# Working through a nanobody interface with an archaeal DUF3227 protein

The target was a DUF3227 domain-containing protein from a Candidatus Bathyarchaeota archaeon, and the sequence used may be just one domain of it. The site was a mostly helical surface, rich in aromatic and aliphatic side chains, with some polar groups and loop residues among them.

Target sequence: MLMNENWRSVKEEKMHRLNRLLLKAIHESLDFGEVIIRFIELNSSIRKDEIVYNPGAFAREMEKIFGVSSAIMLEAIVKRLYTNLGIKIENKKRSFQEYIIEAAKSIV

Starting nanobody (VHH) sequence: EVQLVESGGGQVETGGSLRLSCQASGSVSSIFLMAWFRQRPGKEREFVATILARTGTTTYGSSVKGRFTISRDNAKSTVYLQMNSLKPEDTAVYYCYAISGFGKSWGQGTQVTVSS

Folding the sequences together gives this model.
Amino acid sequence: MLMNENWRSVKEEKMHRLNRLLLKAIHESLDFGEVIIRFIELNSSIRKDEIVYNPGAFAREMEKIFGVSSAIMLEAIVKRLYTNLGIKIENKKRSFQEYIIEAAKSIV
Amino acid sequence: EVQLVESGGGQVETGGSLRLSCQASGSVSSIFLMAWFRQRPGKEREFVATILARTGTTTYGSSVKGRFTISRDNAKSTVYLQMNSLKPEDTAVYYCYAISGFGKSWGQGTQVTVSS
Repeated sequence: MLMNENWRSVKEEKMHRLNRLLLKAIHESLDFGEVIIRFIELNSSIRKDEIVYNPGAFAREMEKIFGVSSAIMLEAIVKRLYTNLGIKIENKKRSFQEYIIEAAKSIV
Repeated sequence: EVQLVESGGGQVETGGSLRLSCQASGSVSSIFLMAWFRQRPGKEREFVATILARTGTTTYGSSVKGRFTISRDNAKSTVYLQMNSLKPEDTAVYYCYAISGFGKSWGQGTQVTVSS
């Protein structure tokens, strides 16, 4: 059972790291990023340290605040995240959730 | 861009009330939300209240919920903070804040002092 605990701990650390990088990308892409994350925490069940576990919910909260402008903001966040990870964005239209899931697969 | 001017600060006794105003000017149609923050002595700036432009949805910090009310007058491009049941702990510089299509904007702040 030690292997299951170690494997789970390694996976949790990778996801926590991805989430910190996502938060960094949000702050780098949006000068109001800290305020928006706080607002979303207060108005939803989303916690800032767990965005990567439900990125679709985060995208929906952004849309509630910004409407159609959320799409450009989310795209900027993904581009920054991928640049910071050193991985390439493929020329295939994907949702914010799909990009985060793909990024998670890239962190082994 | 958006400019923000606060007013209404001052000194009040514990248990009293004050109403702060924040008038927005410039590209006001691009505002997504307006908010109040405060900075208590020796502390970092903290969230007080927010109102969304699209829906009018309001949110409050836990230390002020039930005592403070944020509201807006769209005709005047103005947001208010009604502060009731004031405590000495509410002593701070209060800042108006907006998020717009041009990014974030801060007002210059207005001092609120609550005496014992």

Every structure and binding effect described here was predicted by computation, and none was measured. Residues are numbered sequentially along each chain, without an antibody numbering scheme.

In the starting model, the binder's L33, T50, L52 and T59 gathered around target F39. The binder's F32 and I99 both met target F66, while its framework reached target V35 and L42. Hydrogen bonds ran from binder R54, T59 and K104 to target K64, N43 and D31, respectively. Both chains have a phenylalanine at position 32, so watch which one is meant.

Each trial made one swap in the baseline, meaning the best design up to that point.

## CDR2 and the target surface from F39 to G67

Trial 1 was L52V, which shortened a CDR2 leucine that rested against target F39 and I65. The variant ranked higher and became the baseline. Valine kept both contacts, and nearby binder R54 gained one with target F66. The more compact, beta-branched side chain may have let the loop settle more comfortably while keeping the position hydrophobic.

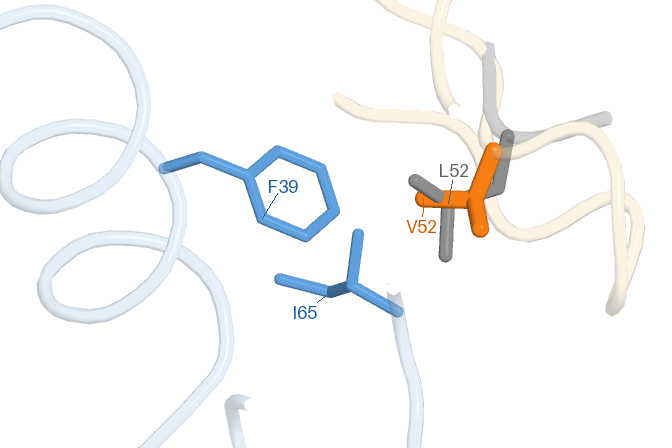
L52V beside target F39 and I65, with the old side chain in gray, the new one in orange and the target's residues in blue. These views use one predicted model apiece and draw its polar contacts as dashes; a bond that most other predictions lack is treated as absent in the text.

Trial 2, T50Y, replaced a small CDR2 threonine that touched target F39. Predicted affinity increased, and the swap was carried forward along with V52. Tyrosine also lay against target F39, although binder R54 lost its contact with target F66. An aromatic ring can cover much more of a phenylalanine than threonine can, which probably outweighed that loss.

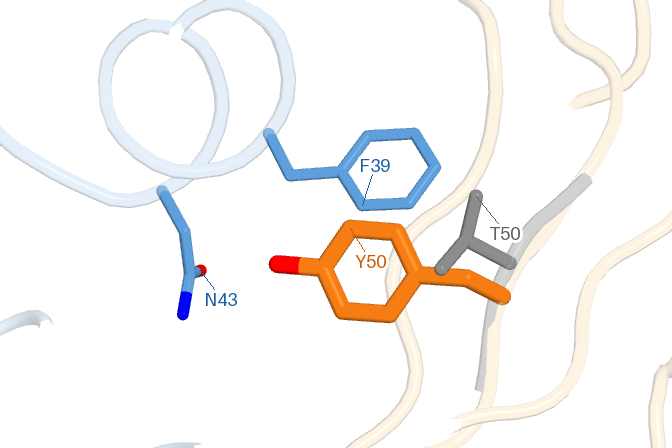
The T50Y swap, shown with target F39 and N43.

In trial 3 the swap was R54I. In the baseline, this CDR2 arginine hydrogen-bonded to the backbone of target E63 and K64 and leaned on target G67. The variant ranked far lower and was dropped. It could not be placed on the target with confidence, so there were no new contacts to interpret. Target E63 and K64 lie near the end of a helix, where backbone carbonyls are often free to accept hydrogen bonds, and the likely problem was that an isoleucine side chain has none to donate.

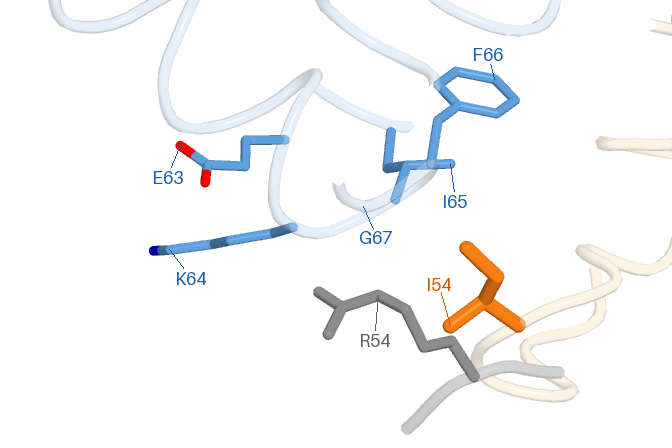
R54I next to the target stretch from E63 to G67.

## CDR3 against target F32 and F66

Trial 4 introduced I99S in CDR3, where isoleucine contacted the rings of target F32 and F66. Predicted affinity decreased sharply, so I99 stayed. No reliable arrangement of the complex emerged. Serine is small and polar, and it probably left the two rings poorly covered while putting a hydroxyl in greasy surroundings.

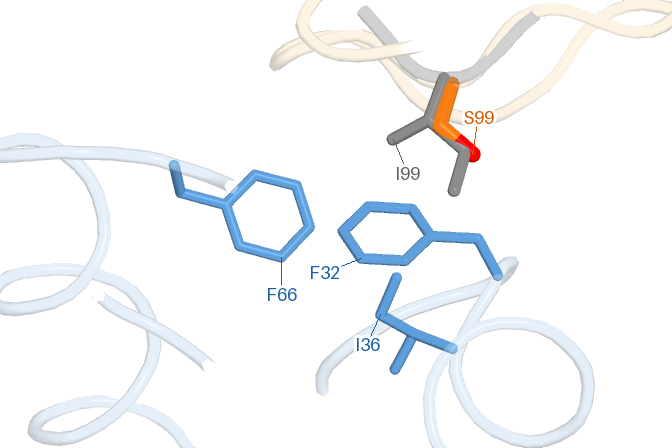
I99S overlaid on the baseline pose, with target F32, I36 and F66.

Trial 5, I99F, exchanged the same isoleucine, still against target F32 and F66, for an aromatic residue. This design ranked far worse than the baseline and was set aside, with its binding geometry unresolved. Hydrophobic character alone was apparently not enough. A plausible reading is that the space suited a compact branched side chain and could not take a longer, rigid ring.

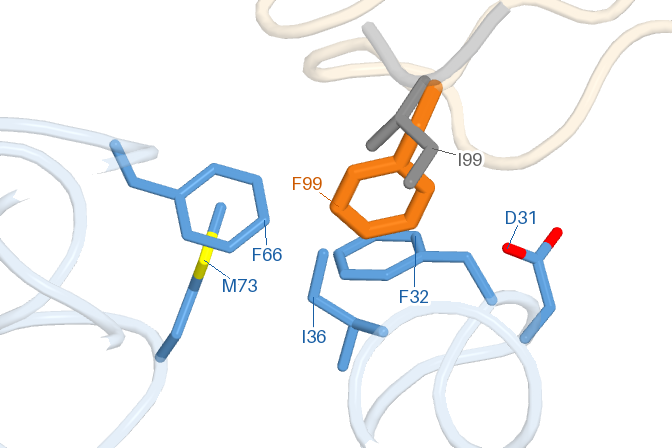
I99F on the baseline pose, among target D31, F32, I36, F66 and M73.

## CDR1 and CDR2 around target F39, K64 and I65

Trial 6 made the swap V52Y. By this stage the binder's valine only grazed target K64 and I65. The tyrosine variant ranked much lower, and valine was retained. The model gave no trustworthy placement, but the result fitted the earlier preference for valine over leucine, as both suggested limited room. Light contact with a target does not necessarily mean there is a cavity to fill.

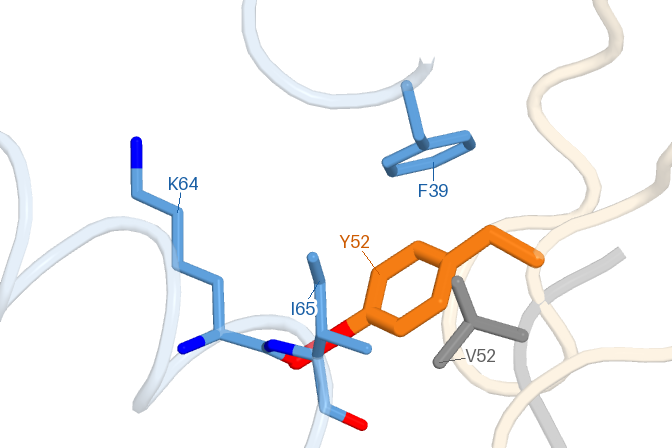
V52Y with target F39, K64 and I65.

Trial 7 was L33R, at a CDR1 leucine that sat against target F39. A large decrease in predicted affinity followed, and the baseline stood. Where the variant would sit remained uncertain. Arginine probably brought a charge into the nonpolar cluster around that ring, where shedding its water would be costly.

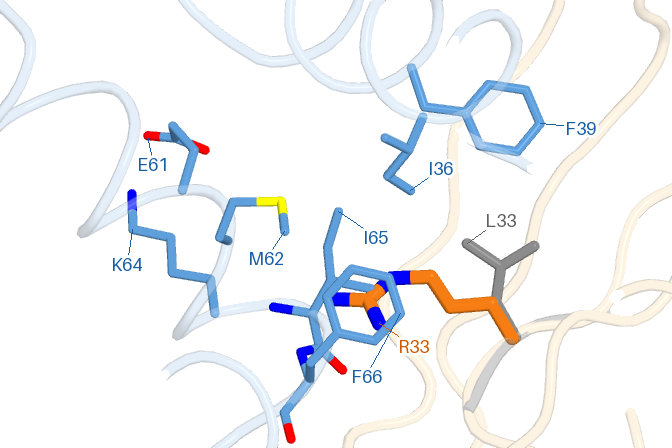
L33R superimposed on the baseline pose, with target residues including I36, F39, I65 and F66.

Trial 8, R54K, put lysine in place of the arginine that bonded to the backbone of target E63 and K64 and touched target G67. Despite the conserved charge, the design ranked far worse and was not kept. No dependable model of the complex came out. Positive charge alone therefore seemed insufficient. Arginine's flat guanidinium group reaches farther and can span neighboring carbonyls in a way that lysine's single amine may not reproduce.

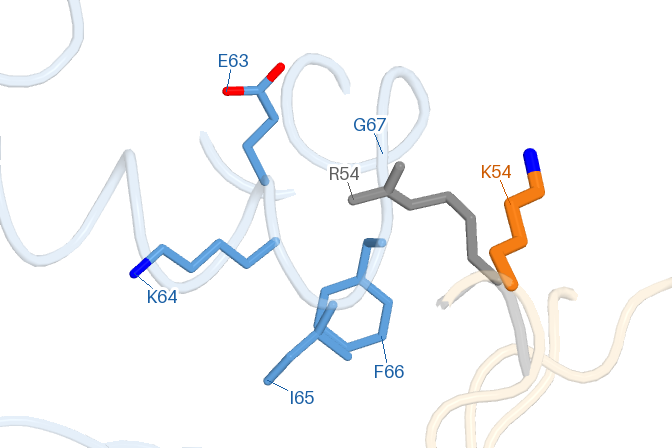
R54K placed on the baseline pose alongside target E63 through G67.

## CDR3 and CDR1 along target V35, F66 and M73

In trial 9, Y97F removed the hydroxyl from a CDR3 tyrosine that lay against target V35. The ranking was essentially unchanged, and the baseline kept its tyrosine. Phenylalanine preserved the contact with target V35. Elsewhere, binder K104 gained a contact with target F32, and the binder's framework F37 lost its own with target V35. The ring seemed to do whatever work this position did, with little help from the hydroxyl.

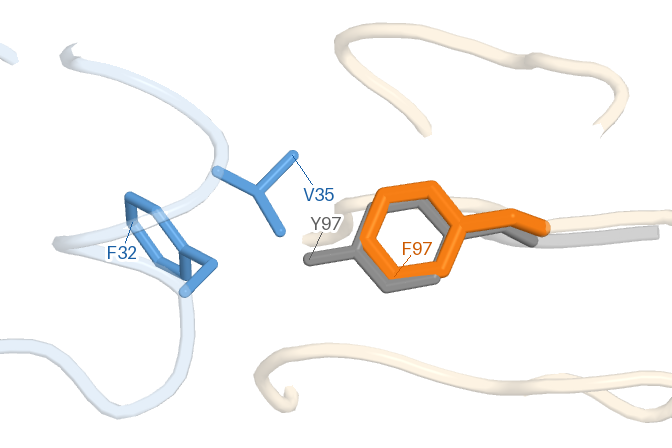
Y97F near target F32 and V35.

Trial 10 returned to the binder isoleucine that touched target F32 and F66, this time with I99Y. Predicted affinity decreased steeply, and the swap was discarded. The complex could not be modelled with any certainty. Tyrosine combines the bulk of phenylalanine with a polar hydroxyl, so it may have suffered on both counts. Together, the swaps at position 99 pointed to a need for a medium-sized aliphatic side chain.

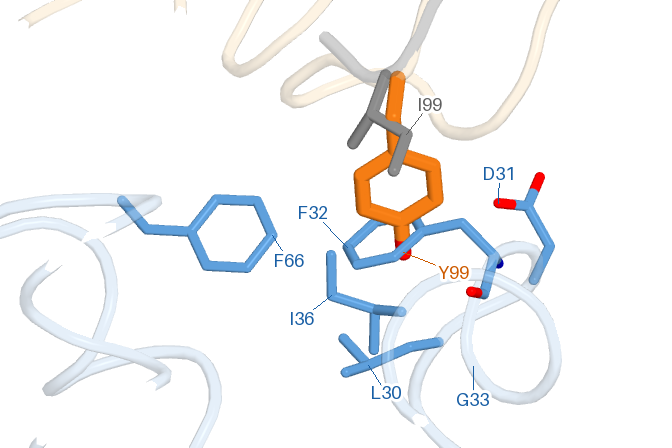
I99Y overlaid on the baseline pose, with target L30 through G33, I36 and F66.

Trial 11 applied F32E to the binder's own F32, a CDR1 residue whose ring met target F66, S69 and M73. The variant ranked far below the baseline, so phenylalanine remained. There was no convincing bound arrangement to inspect. Glutamate presumably gave up a broad nonpolar contact and set a carboxylate against phenylalanine and methionine, neither of which can offset its charge.

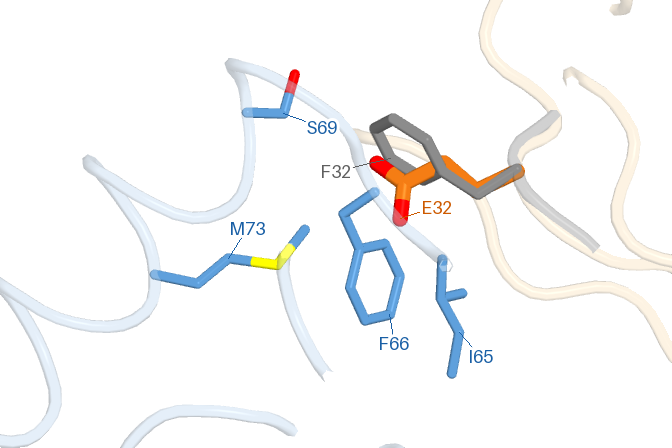
Binder F32E on the baseline pose, facing target I65, F66, S69 and M73.

## CDR2 at the helix end near target G67

Trial 12 was R54Y, replacing the arginine that reached the backbone of target E63 and K64 and lay over target G67. It ranked much worse, and arginine stayed in the baseline. The variant's position on the target was again unsettled. Tyrosine can donate a hydrogen bond, but its stiff ring probably could not deliver the hydroxyl as arginine delivered its donors. An aliphatic, a cationic and an aromatic replacement had now all fallen well short, which suggested a specific need for the guanidinium group.

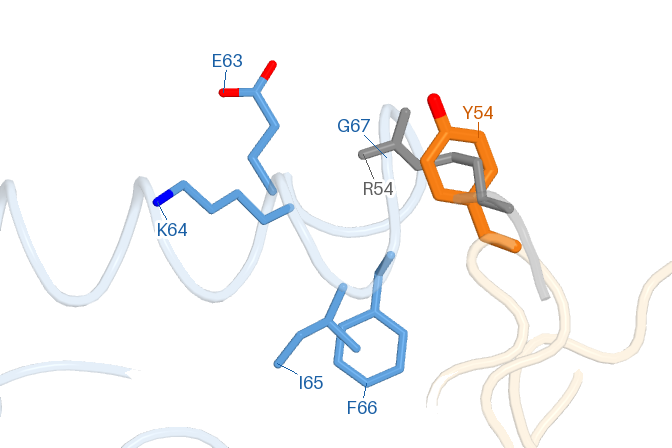
R54Y shown with target E63, K64, I65, F66 and G67.

## CDR3 between target D31 and M73

Trial 13, G103K, added a long, charged side chain at a CDR3 glycine that made only glancing contact with target D31 and F32. The design ranked better and became the new baseline. The lysine itself still only skimmed those two residues, and the new contacts appeared elsewhere. Binder A35 met target F39, binder Y50 hydrogen-bonded to the backbone of that same residue, and binder F102 reached target I72.

Replacing glycine may have restricted the loop in a useful way, and a positive charge near target D31 may also have helped. No salt bridge was seen, however, and the lysine's own contacts did not explain the gain.

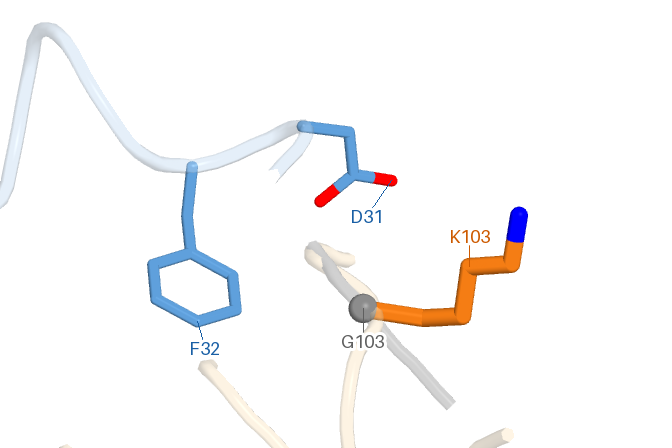
G103K beside target D31 and F32.

Trial 14 changed another CDR3 glycine with G101L, at a position that lightly brushed target F32 and M73. Predicted affinity stayed about level, and the swap was not carried forward. Leucine made contact with target M73, and binder Y50 gained a hydrogen bond to target N43. Binder F102 picked up a contact with target L30 and a backbone-to-backbone hydrogen bond with target D31, while binder A35 lost touch with target F39. The rearrangement may have cost as much as it returned, since the added contacts brought no clear benefit.

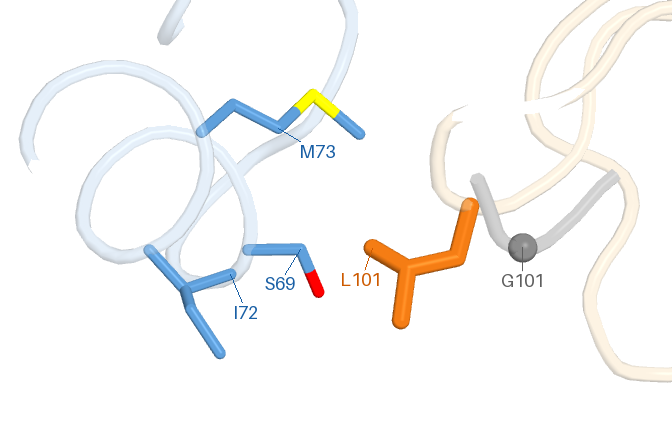
G101L with target S69, I72 and M73.

Trial 15 was F102D, at the CDR3 phenylalanine lying across target I72 and M73. The result ranked far lower, leaving the baseline as it was. No bound orientation could be assigned with confidence. Aspartate is short and charged, so it likely left those two hydrophobic side chains uncovered, much as glutamate may have done to the patch under binder position 32.

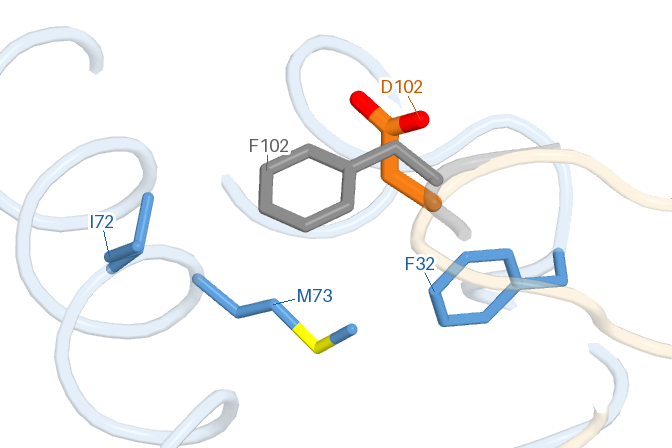
F102D superimposed on the baseline pose, with target F32, I72 and M73.

In trial 16, K104R replaced a CDR3 lysine that touched target D31 and F32. The lysine hydrogen-bonded to target D31 through its own backbone and also bonded to that residue's backbone. The variant ranked about the same, so lysine was kept. Arginine still touched both residues and held the bond made by its own backbone, but it lost the one to the target's backbone. Either that bond mattered little or the larger side chain made up for it. Exchanging lysine and arginine was thus tolerated here, in contrast to position 54.

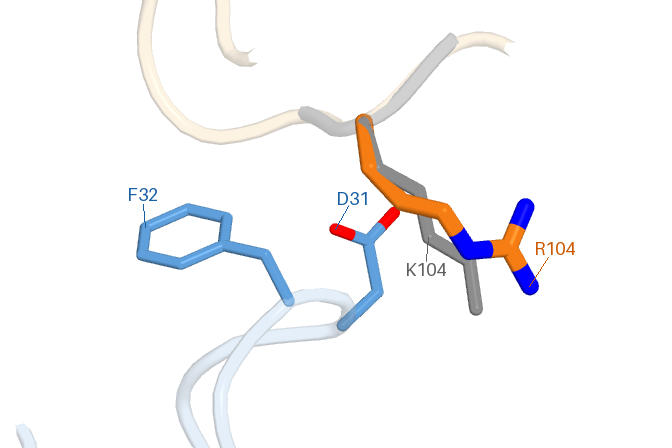
K104R next to target D31 and F32.

## The interface as a whole

The best design was the one from trial 13, carrying T50Y, L52V and G103K. It ranked far higher than the starting nanobody, and its interface was predicted with confidence.

Final sequence: EVQLVESGGGQVETGGSLRLSCQASGSVSSIFLMAWFRQRPGKEREFVAYIVARTGTTTYGSSVKGRFTISRDNAKSTVYLQMNSLKPEDTAVYYCYAISGFKKSWGQGTQVTVSS

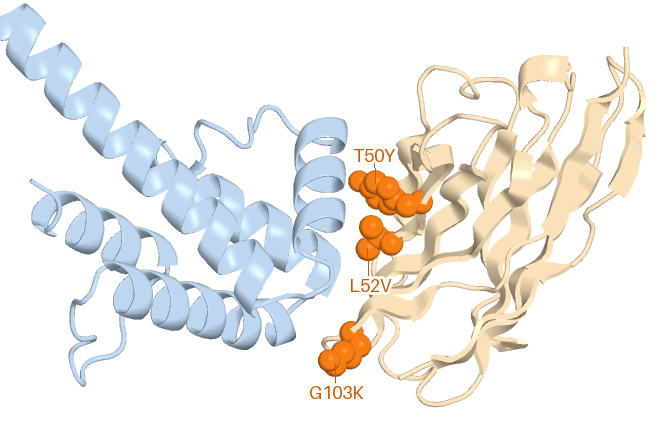
The final complex, with the target in pale blue, the binder in pale orange and the side chains that differ from the start as orange spheres.

The predictions favored a binder that covered the target's phenylalanines with closely fitted, largely nonpolar side chains. Around target F39, that meant tyrosine at binder position 50 and leucine at 33, with a small valine at 52 beside target I65. Binder A35, F37 and F47 also lined this patch and T59 bonded to target N43, though none of these was varied. Across target F32, F66, I72 and M73, the preferred binder residues were isoleucine at 99 and phenylalanines at 32 and 102. Either tyrosine or phenylalanine served at 97, against target V35.

Among the polar contacts, the predictions most clearly favored arginine at binder position 54, bonded to the backbone of target E63 and K64. Near target D31, they preferred lysine to glycine at binder position 103 and accepted lysine or arginine at 104. The binder changes to avoid, on this computed evidence, were charged residues at 32, 33 or 102, a bulky ring at 52, a small polar or aromatic residue at 99, and giving up the arginine at 54, even for lysine.